Engineer: A binder for this bacterial BolA family transcriptional regulator has to cover exposed leucines and a phenylalanine while accommodating the histidines and lysines among them. Burying the oily groups is favorable, but stripping water from the polar ones has a cost.

The target sequence is: MAVSLQFVKECIEKSLPGSQVSVRDLVGDGDHLEALVVSEAFEGKGLLEQHKMVFNALGETMKADLHALKLKTYSPSQWEKTKQS

The starting design, a 92-residue minibinder, is: GPSLEELIERMMLAMMVLSSYDPEFEETREMMRAMREFVKTPEARRLLAEVVRIANRAEEPKAKIKRELRKVGKRVRRKVRKVARKLKKAAQ

This is the structural model for those sequences.
């Protein structure tokens, strides 16, 4: 059974307007999700703060089930660097 | 100092960082249950405070930060696995 991938995406987009948000099911079982978030709000922020901003965008229901979601966070500058290797 | 709820939230954030950046961290339901029990211990408080300290270093190269996170993550994984084995045994 798929967890609401669209729900996760919309929660993050509402909290971080203008961000690129991709959510995928890593193994196809609905229990191992990954969110890729590229946001200008992450510029100049350390890794912990970037993750905290996404965590706060999620509701209490998702906080209780955090093992279902891995995060990859990038500022636009950081994201561009991943393309150059 | 911080409330118990704030401390738990900060420790869960630290676990999320480790899970995302340590390729040997596997998030199974068994491991997640063990992690929730682990964060309640005084030992977890010290180890995960170290994760927070490392992740807050703004002046160090990212490669060094990732290496340090993997080292602390190894210690955390070992402790969480012990908790997981105890929980599995108690359920039999």
């Amino acid at each position: 059974m798929a967890v609401s991938l669209q729900f996760v995406k919309e929660c993050i987009e509402k909290s971080l307007p203008g961000s690129q948000v991709s959510v995928r099911d890593l193994v196809g079982d609905g229990d191992h999700l990954e969110a890729l978030v590229v946001s200008e709000a992450f510029e100049g922020k350390g890794l912990l703060e970037q993750h905290k901003m996404v965590f706060n965008a999620l509701g209490e229901t998702m906080k209780a089930d955090l093992h279902a979601l891995k995060l990859k966070t990038y500022s636009p500058s950081q994201w561009e660097k991943t393309k150059q290797s | 100092g911080p409330s118990l709820e704030e401390l738990i939230e900060r420790m869960m954030l630290a676990m999320m960082v480790l899970s995302s950046y340590d390729p040997e961290f596997e998030e199974t339901r068994e491991m997640m249950r063990a992690m929730r029990e682990f964060v309640k211990t005084p030992e977890a408080r010290r180890l995960l405070a170290e994760v927070v300290r490392i992740a807050n270093r703004a002046e160090e190269p990212k490669a060094k930060i990732k290496r340090e996170l993997r080292k602390v993550g190894k210690r955390v994984r070992r402790k969480v696995r012990k908790v997981a084995r105890k929980l599995k045994k108690a359920a039999q």

How does it meet that surface?

Analyst: All structures and binding effects here are computed estimates, untested by experiment. The binder's first helix lays Met12, Leu13, Met16, Val17 and Tyr21 across a patch that includes target Leu47, His51, Phe55, Leu66 and Leu71. Its second helix reaches target Asp31 and His67, and its third covers target Leu48.

Engineer: What does Val17Gln, in the binder's first helix, do?

Analyst: Predicted affinity falls sharply. Val17 rests against target His51, whereas the glutamine variant cannot be placed on the target with confidence. A longer, polar side chain probably fits poorly where a compact hydrocarbon sits. The starting design remains the running best.

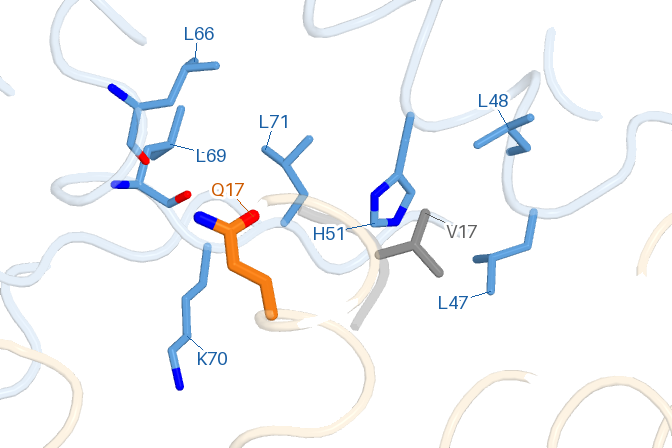
Val17Gln is overlaid on the earlier pose, with the old side chain gray, the new one orange and target residues, including Leu47, Leu48 and His51, blue. Each close-up shows one of several predicted models, with close polar atoms joined by dashes; some don't hold up in repeat predictions, and the text doesn't count them.

Engineer: And Leu69His, in the binder's fourth helix?

Analyst: This variant is expected to be a much weaker binder. The leucine only grazes target Leu47, yet with histidine no reliable binding arrangement emerges. So slight a contact hardly explains the loss; the polar ring may instead disturb the binder's own packing.

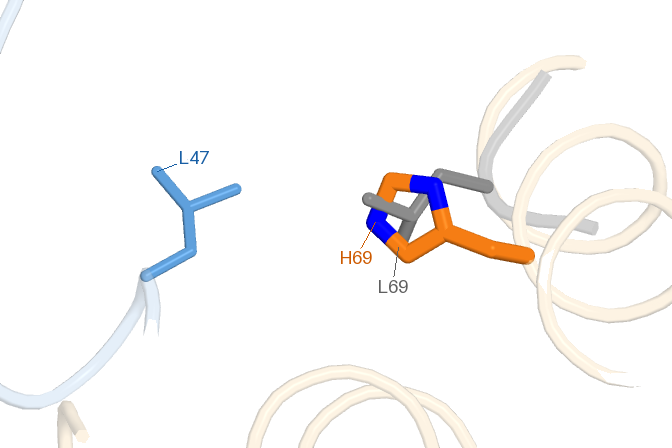
Leu69His is overlaid on the earlier pose beside target Leu47.

Engineer: How does Val52Glu fare in the third helix?

Analyst: Predicted affinity rises, and this becomes the running best. Both valine and glutamate lie against target Leu48, so the contacts do not explain the gain. Glutamate may cover the leucine with its methylene groups while leaving its charge in water.

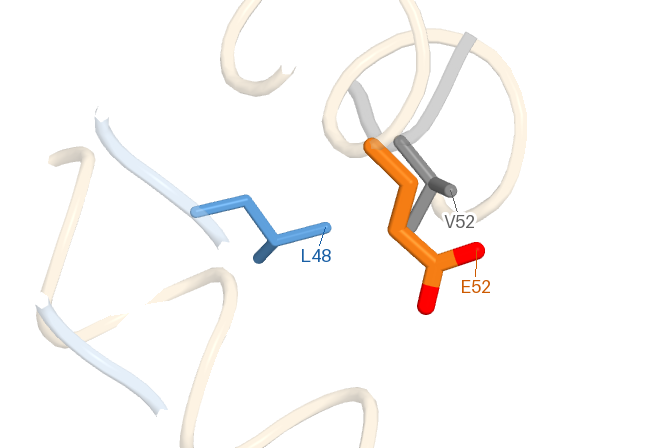
Val52Glu is shown with target Leu48.

Engineer: What about Ala58Glu, in the loop after that helix?

Analyst: Predicted affinity is about the same. Alanine sits against target Lys45, while glutamate only brushes target Gly44 and Gly46, forming no salt bridge with the lysine. Binder Tyr21 gains a hydrogen bond to target His51, but there is no net benefit, and Ala58 stays.

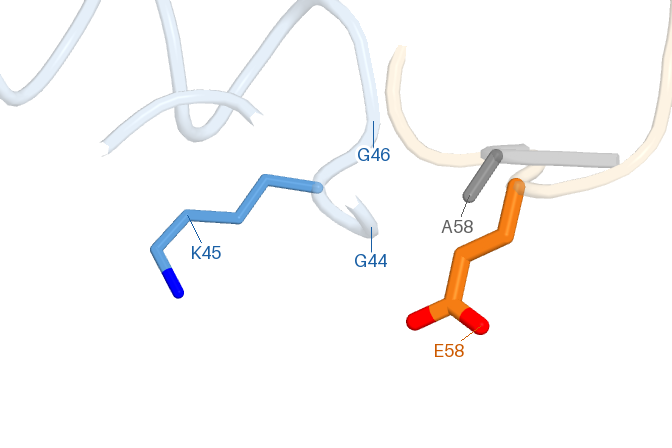
Ala58Glu is shown with target Gly44, Lys45 and Gly46.

Engineer: Suppose the binder takes Tyr21Lys and Ala58Asp together?

Analyst: The predicted effect is neutral, and neither is kept. Tyr21 contacts target Leu47, His51 and Lys72 and hydrogen-bonds to the Thr73 backbone; lysine retains only Leu47. Asp58 trades target Lys45 for light contact with the flanking glycines. Binder Ser20 loses its hydrogen bonds to target Leu71 and Lys72, while binder Val17 gains target Leu47. The tyrosine's contacts seem dispensable, though the paired substitutions could mask each other.

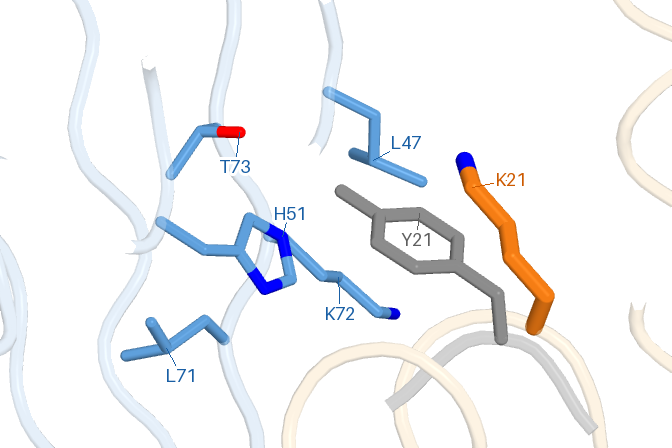
Tyr21Lys is shown with target Leu47, His51, Leu71, Lys72 and Thr73.

Engineer: What happens with Arg29Lys, in the second helix?

Analyst: Predicted affinity hardly moves. In the running best, the arginine leans on target His67. Lysine keeps the positive charge but only skims that ring, which suggests the closer contact is worth little.

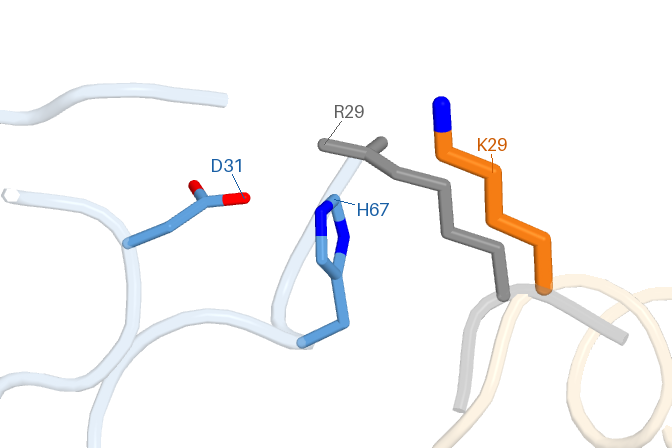
Arg29Lys is shown with target Asp31 and His67.

Engineer: And Arg29Ser at the same position?

Analyst: Again the predicted effect is negligible. Serine gives up both charge and reach and has no persistent contact with the target. Together with the lysine variant, this implies that the position contributes little. Arg29 is retained.

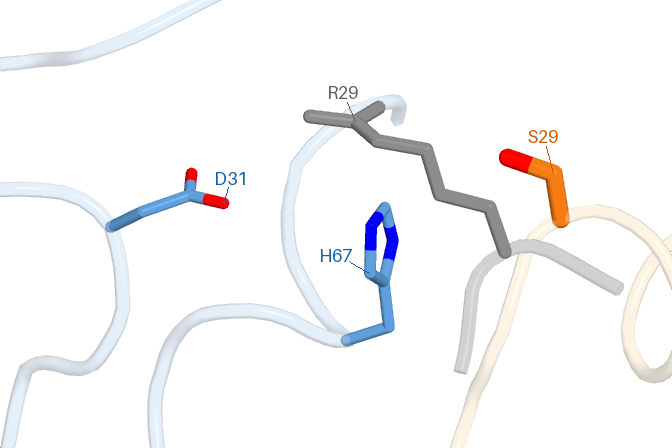
Arg29Ser is shown with target Asp31 and His67.

Engineer: What comes of Arg81Lys, in the binder's fourth helix?

Analyst: Predicted affinity holds level, so the running best stands. Neither side chain engages the target steadily, and the charge is conserved. Binder Glu9 loses its contact with target Phe55 at no apparent cost.

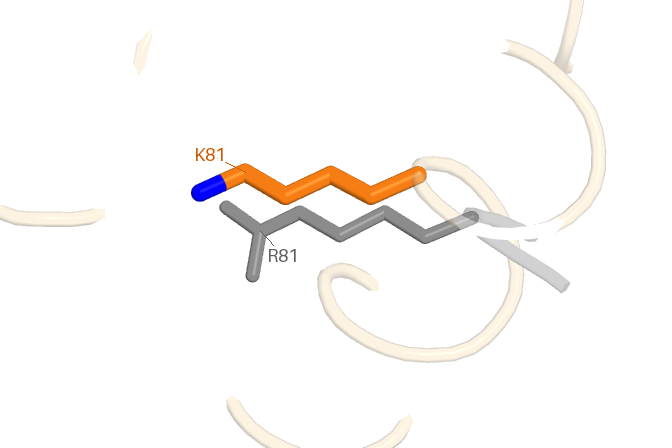
Arg81Lys is shown with no target residue near enough to draw.

Engineer: How about Lys62Tyr, earlier in that helix?

Analyst: It is expected to bind about as well, and is not carried forward. Lysine lightly touches target Thr73, Tyr74 and Gln78, whereas the aromatic ring settles against target Leu47 and Tyr74. Binder Tyr21 gains a hydrogen bond to target His51, and the backbone of binder Ser20 loses one to target Lys72. These changes may offset one another.

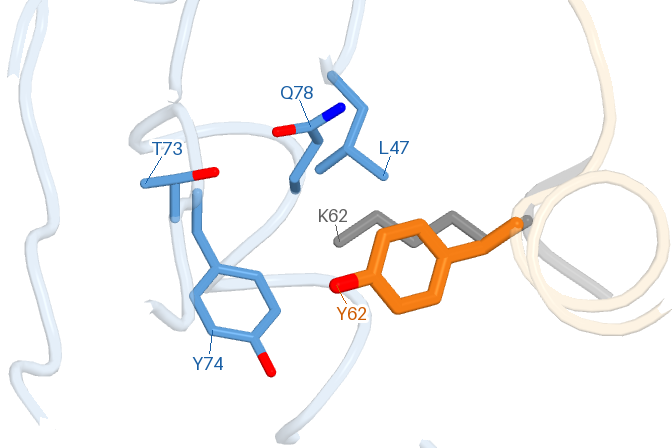
Lys62Tyr is shown with target Leu47, Thr73, Tyr74 and Gln78.

Engineer: What does Leu69Asp do to the binder?

Analyst: The predicted effect is strongly negative. The leucine's glancing contact with target Leu47 gives way to a complex too uncertain to interpret. As with histidine, a polar group may be disrupting a sheltered part of the binder, and burying a carboxylate is especially costly. Leucine stays.

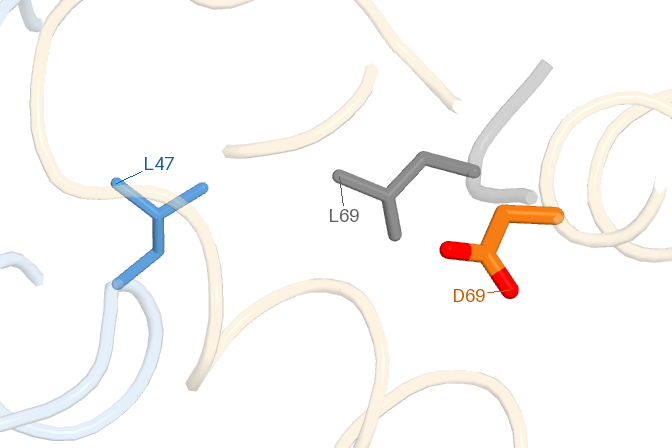
Leu69Asp is overlaid on the earlier pose beside target Leu47.

Engineer: And Leu13Ile in the first helix, with Glu27Ile in the following loop?

Analyst: Predicted affinity increases, and both join Glu52 in the running best. Leu13 contacts target Leu48, His51, Lys52 and Phe55, while isoleucine keeps just Lys52 and Phe55. Binder position 27 lies against target His67 before and after, and binder Met32 picks up target Leu66. An uncharged side chain might suit the histidine ring better, or Ile13 might fit more neatly, but neither substitution can be credited alone.

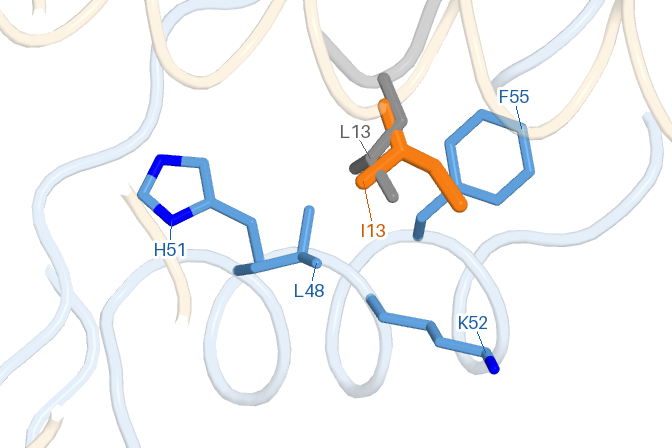
Leu13Ile is shown with target Leu48, His51, Lys52 and Phe55.

Engineer: What is the effect of Tyr21Val in the first helix?

Analyst: This variant is expected to be a stronger binder and becomes the running best. Tyrosine presses on target Leu47 and His51, while valine just reaches Leu47. Binder Val17 gains contact with that leucine, and binder Ser20 loses its hydrogen bond to the target Leu71 backbone. Removing the ring may let the helix settle differently. Similar shifts accompany Tyr21Lys with Ala58Asp without a gain, so valine's compact, nonpolar character may also matter.

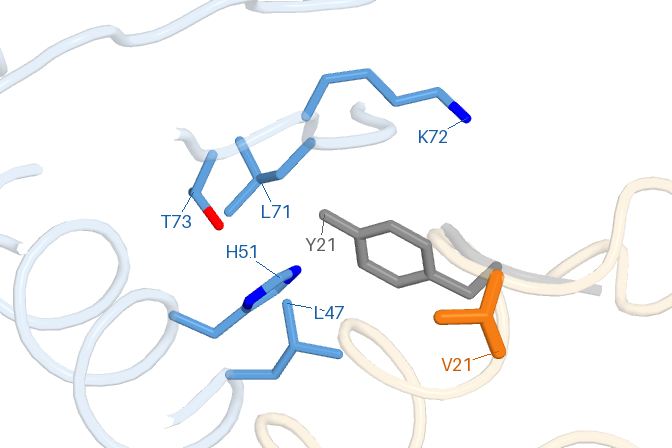
Tyr21Val is shown with target Leu47, His51, Leu71, Lys72 and Thr73.

Engineer: How do Ser19Gln and Ala55Leu, in the first and third helices, do together?

Analyst: Predicted affinity is essentially unchanged, and neither is adopted. Glutamine meets target Lys70 more fully than serine does. Leu55 still touches target Leu48 but lacks alanine's backbone hydrogen bonds to the backbone of target Leu47 and Leu48. Nearby contacts reshuffle: target Leu48 gains binder Val17 and loses binder Asn56, while binder Glu59 replaces Ala58 against target Lys45 and also reaches target Gly44. The added bulk seems merely to exchange one set of interactions for another.

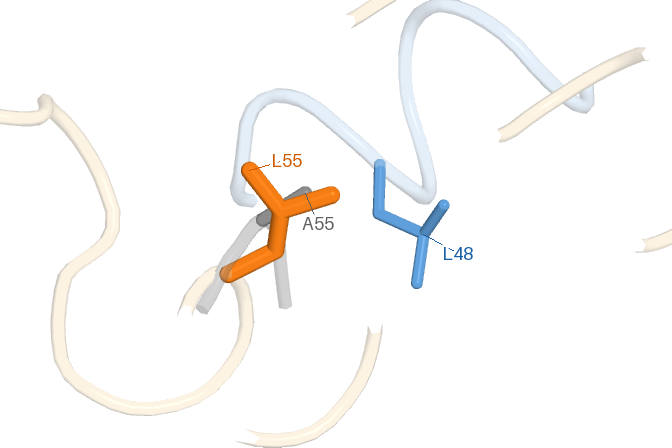
Ala55Leu is shown with target Leu48.

Engineer: What about Leu69Ala in the binder?

Analyst: The predicted effect is neutral, so leucine remains. Alanine drops the faint contact with target Leu47, and binder Val17 gains target Leu48. Since a small nonpolar residue is tolerated, the trouble with histidine and aspartate is more likely their polarity than the loss of leucine's shape.

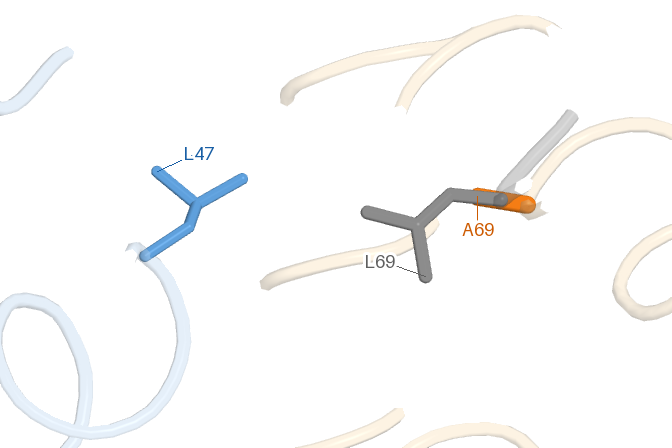
Leu69Ala is shown with target Leu47.

Engineer: And Asn56Phe with Arg57Lys, where the binder's third helix ends?

Analyst: Predicted affinity stays much the same, and the pair is left out. Asparagine already contacts target Leu48; phenylalanine keeps that and adds target Glu49. Either basic residue at position 57 only grazes target Gly46. The larger ring may gain little because its added neighbor is charged.

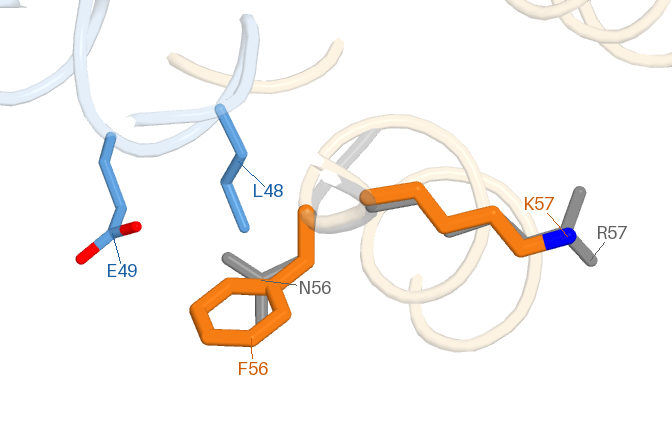
Asn56Phe and Arg57Lys are shown with target Leu48 and Glu49.

Engineer: What does Ser20Lys do in the first helix?

Analyst: Predicted affinity decreases steeply. In the running best, serine hydrogen-bonds to target His51. Lysine loses that bond and lies against target Leu47 and His51, probably forcing a long, charged group into a space suited to a small hydroxyl. Ser20 is kept.

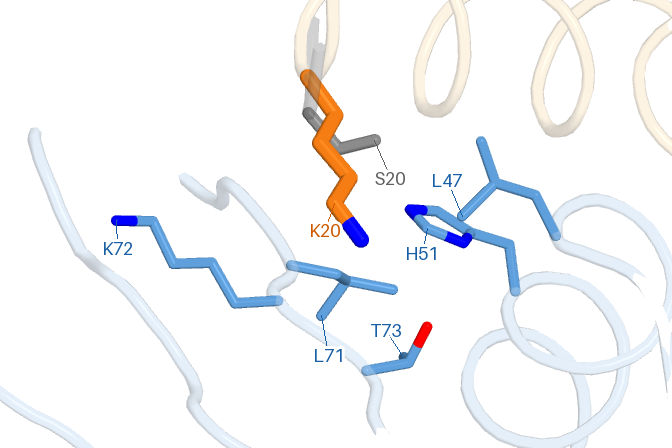
Ser20Lys is shown with target Leu47, His51, Leu71, Lys72 and Thr73.

Engineer: And Glu9Met, earlier in the same helix?

Analyst: There is no appreciable change in predicted affinity, and Glu9 stays. Both side chains rest on target Phe55. Glutamate's hydrocarbon stem may already supply what this position needs, leaving little for methionine to add.

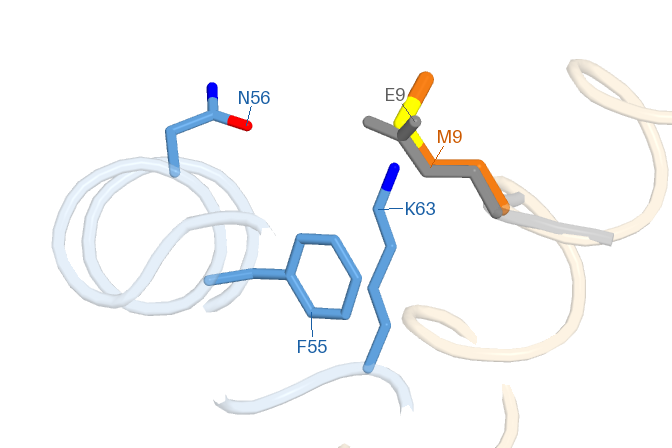
Glu9Met is shown with target Phe55, Asn56 and Lys63.

Engineer: Which design comes out best overall?

Analyst: The one carrying Leu13Ile, Tyr21Val, Glu27Ile and Val52Glu, which is expected to be a far stronger binder than the start and has a confidently modeled interface.

Its sequence is: GPSLEELIERMMIAMMVLSSVDPEFEITREMMRAMREFVKTPEARRLLAEVERIANRAEEPKAKIKRELRKVGKRVRRKVRKVARKLKKAAQ

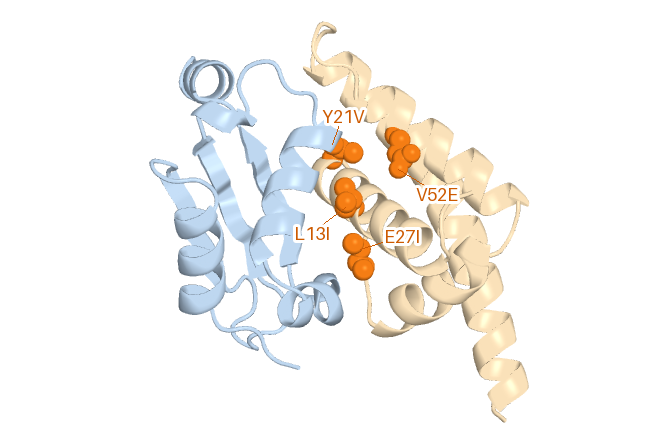
The final complex is shown with the target pale blue, the binder pale orange and the side chains that differ from the start as orange spheres.

Engineer: So what does this target want from a binder?

Analyst: The predictions favor a largely nonpolar first helix, with binder Met12, Ile13 and Met16 covering the patch of target Phe55, Leu66 and Leu71, and Val17 against target Leu47 and His51. Beside them, they favor a small hydrogen-bonding serine at binder position 20, facing target His51, and a compact valine at 21. Binder Ile27 covers target His67, though its predicted benefit is seen only together with Ile13. On the third helix, glutamate is preferred to valine at 52, against target Leu48, and Ala55 bonds through its backbone to target Leu47 and Leu48.

The substitutions to avoid, by these predictions, are glutamine at binder position 17, lysine at 20, and histidine or aspartate at 69, where leucine or alanine serves. Binder positions 9, 29, 58, 62 and 81 tolerate the alternatives tried. Larger side chains around the rim bring no predicted gain, so the fit of compact residues near target Leu47 and His51 appears to matter more than added contact.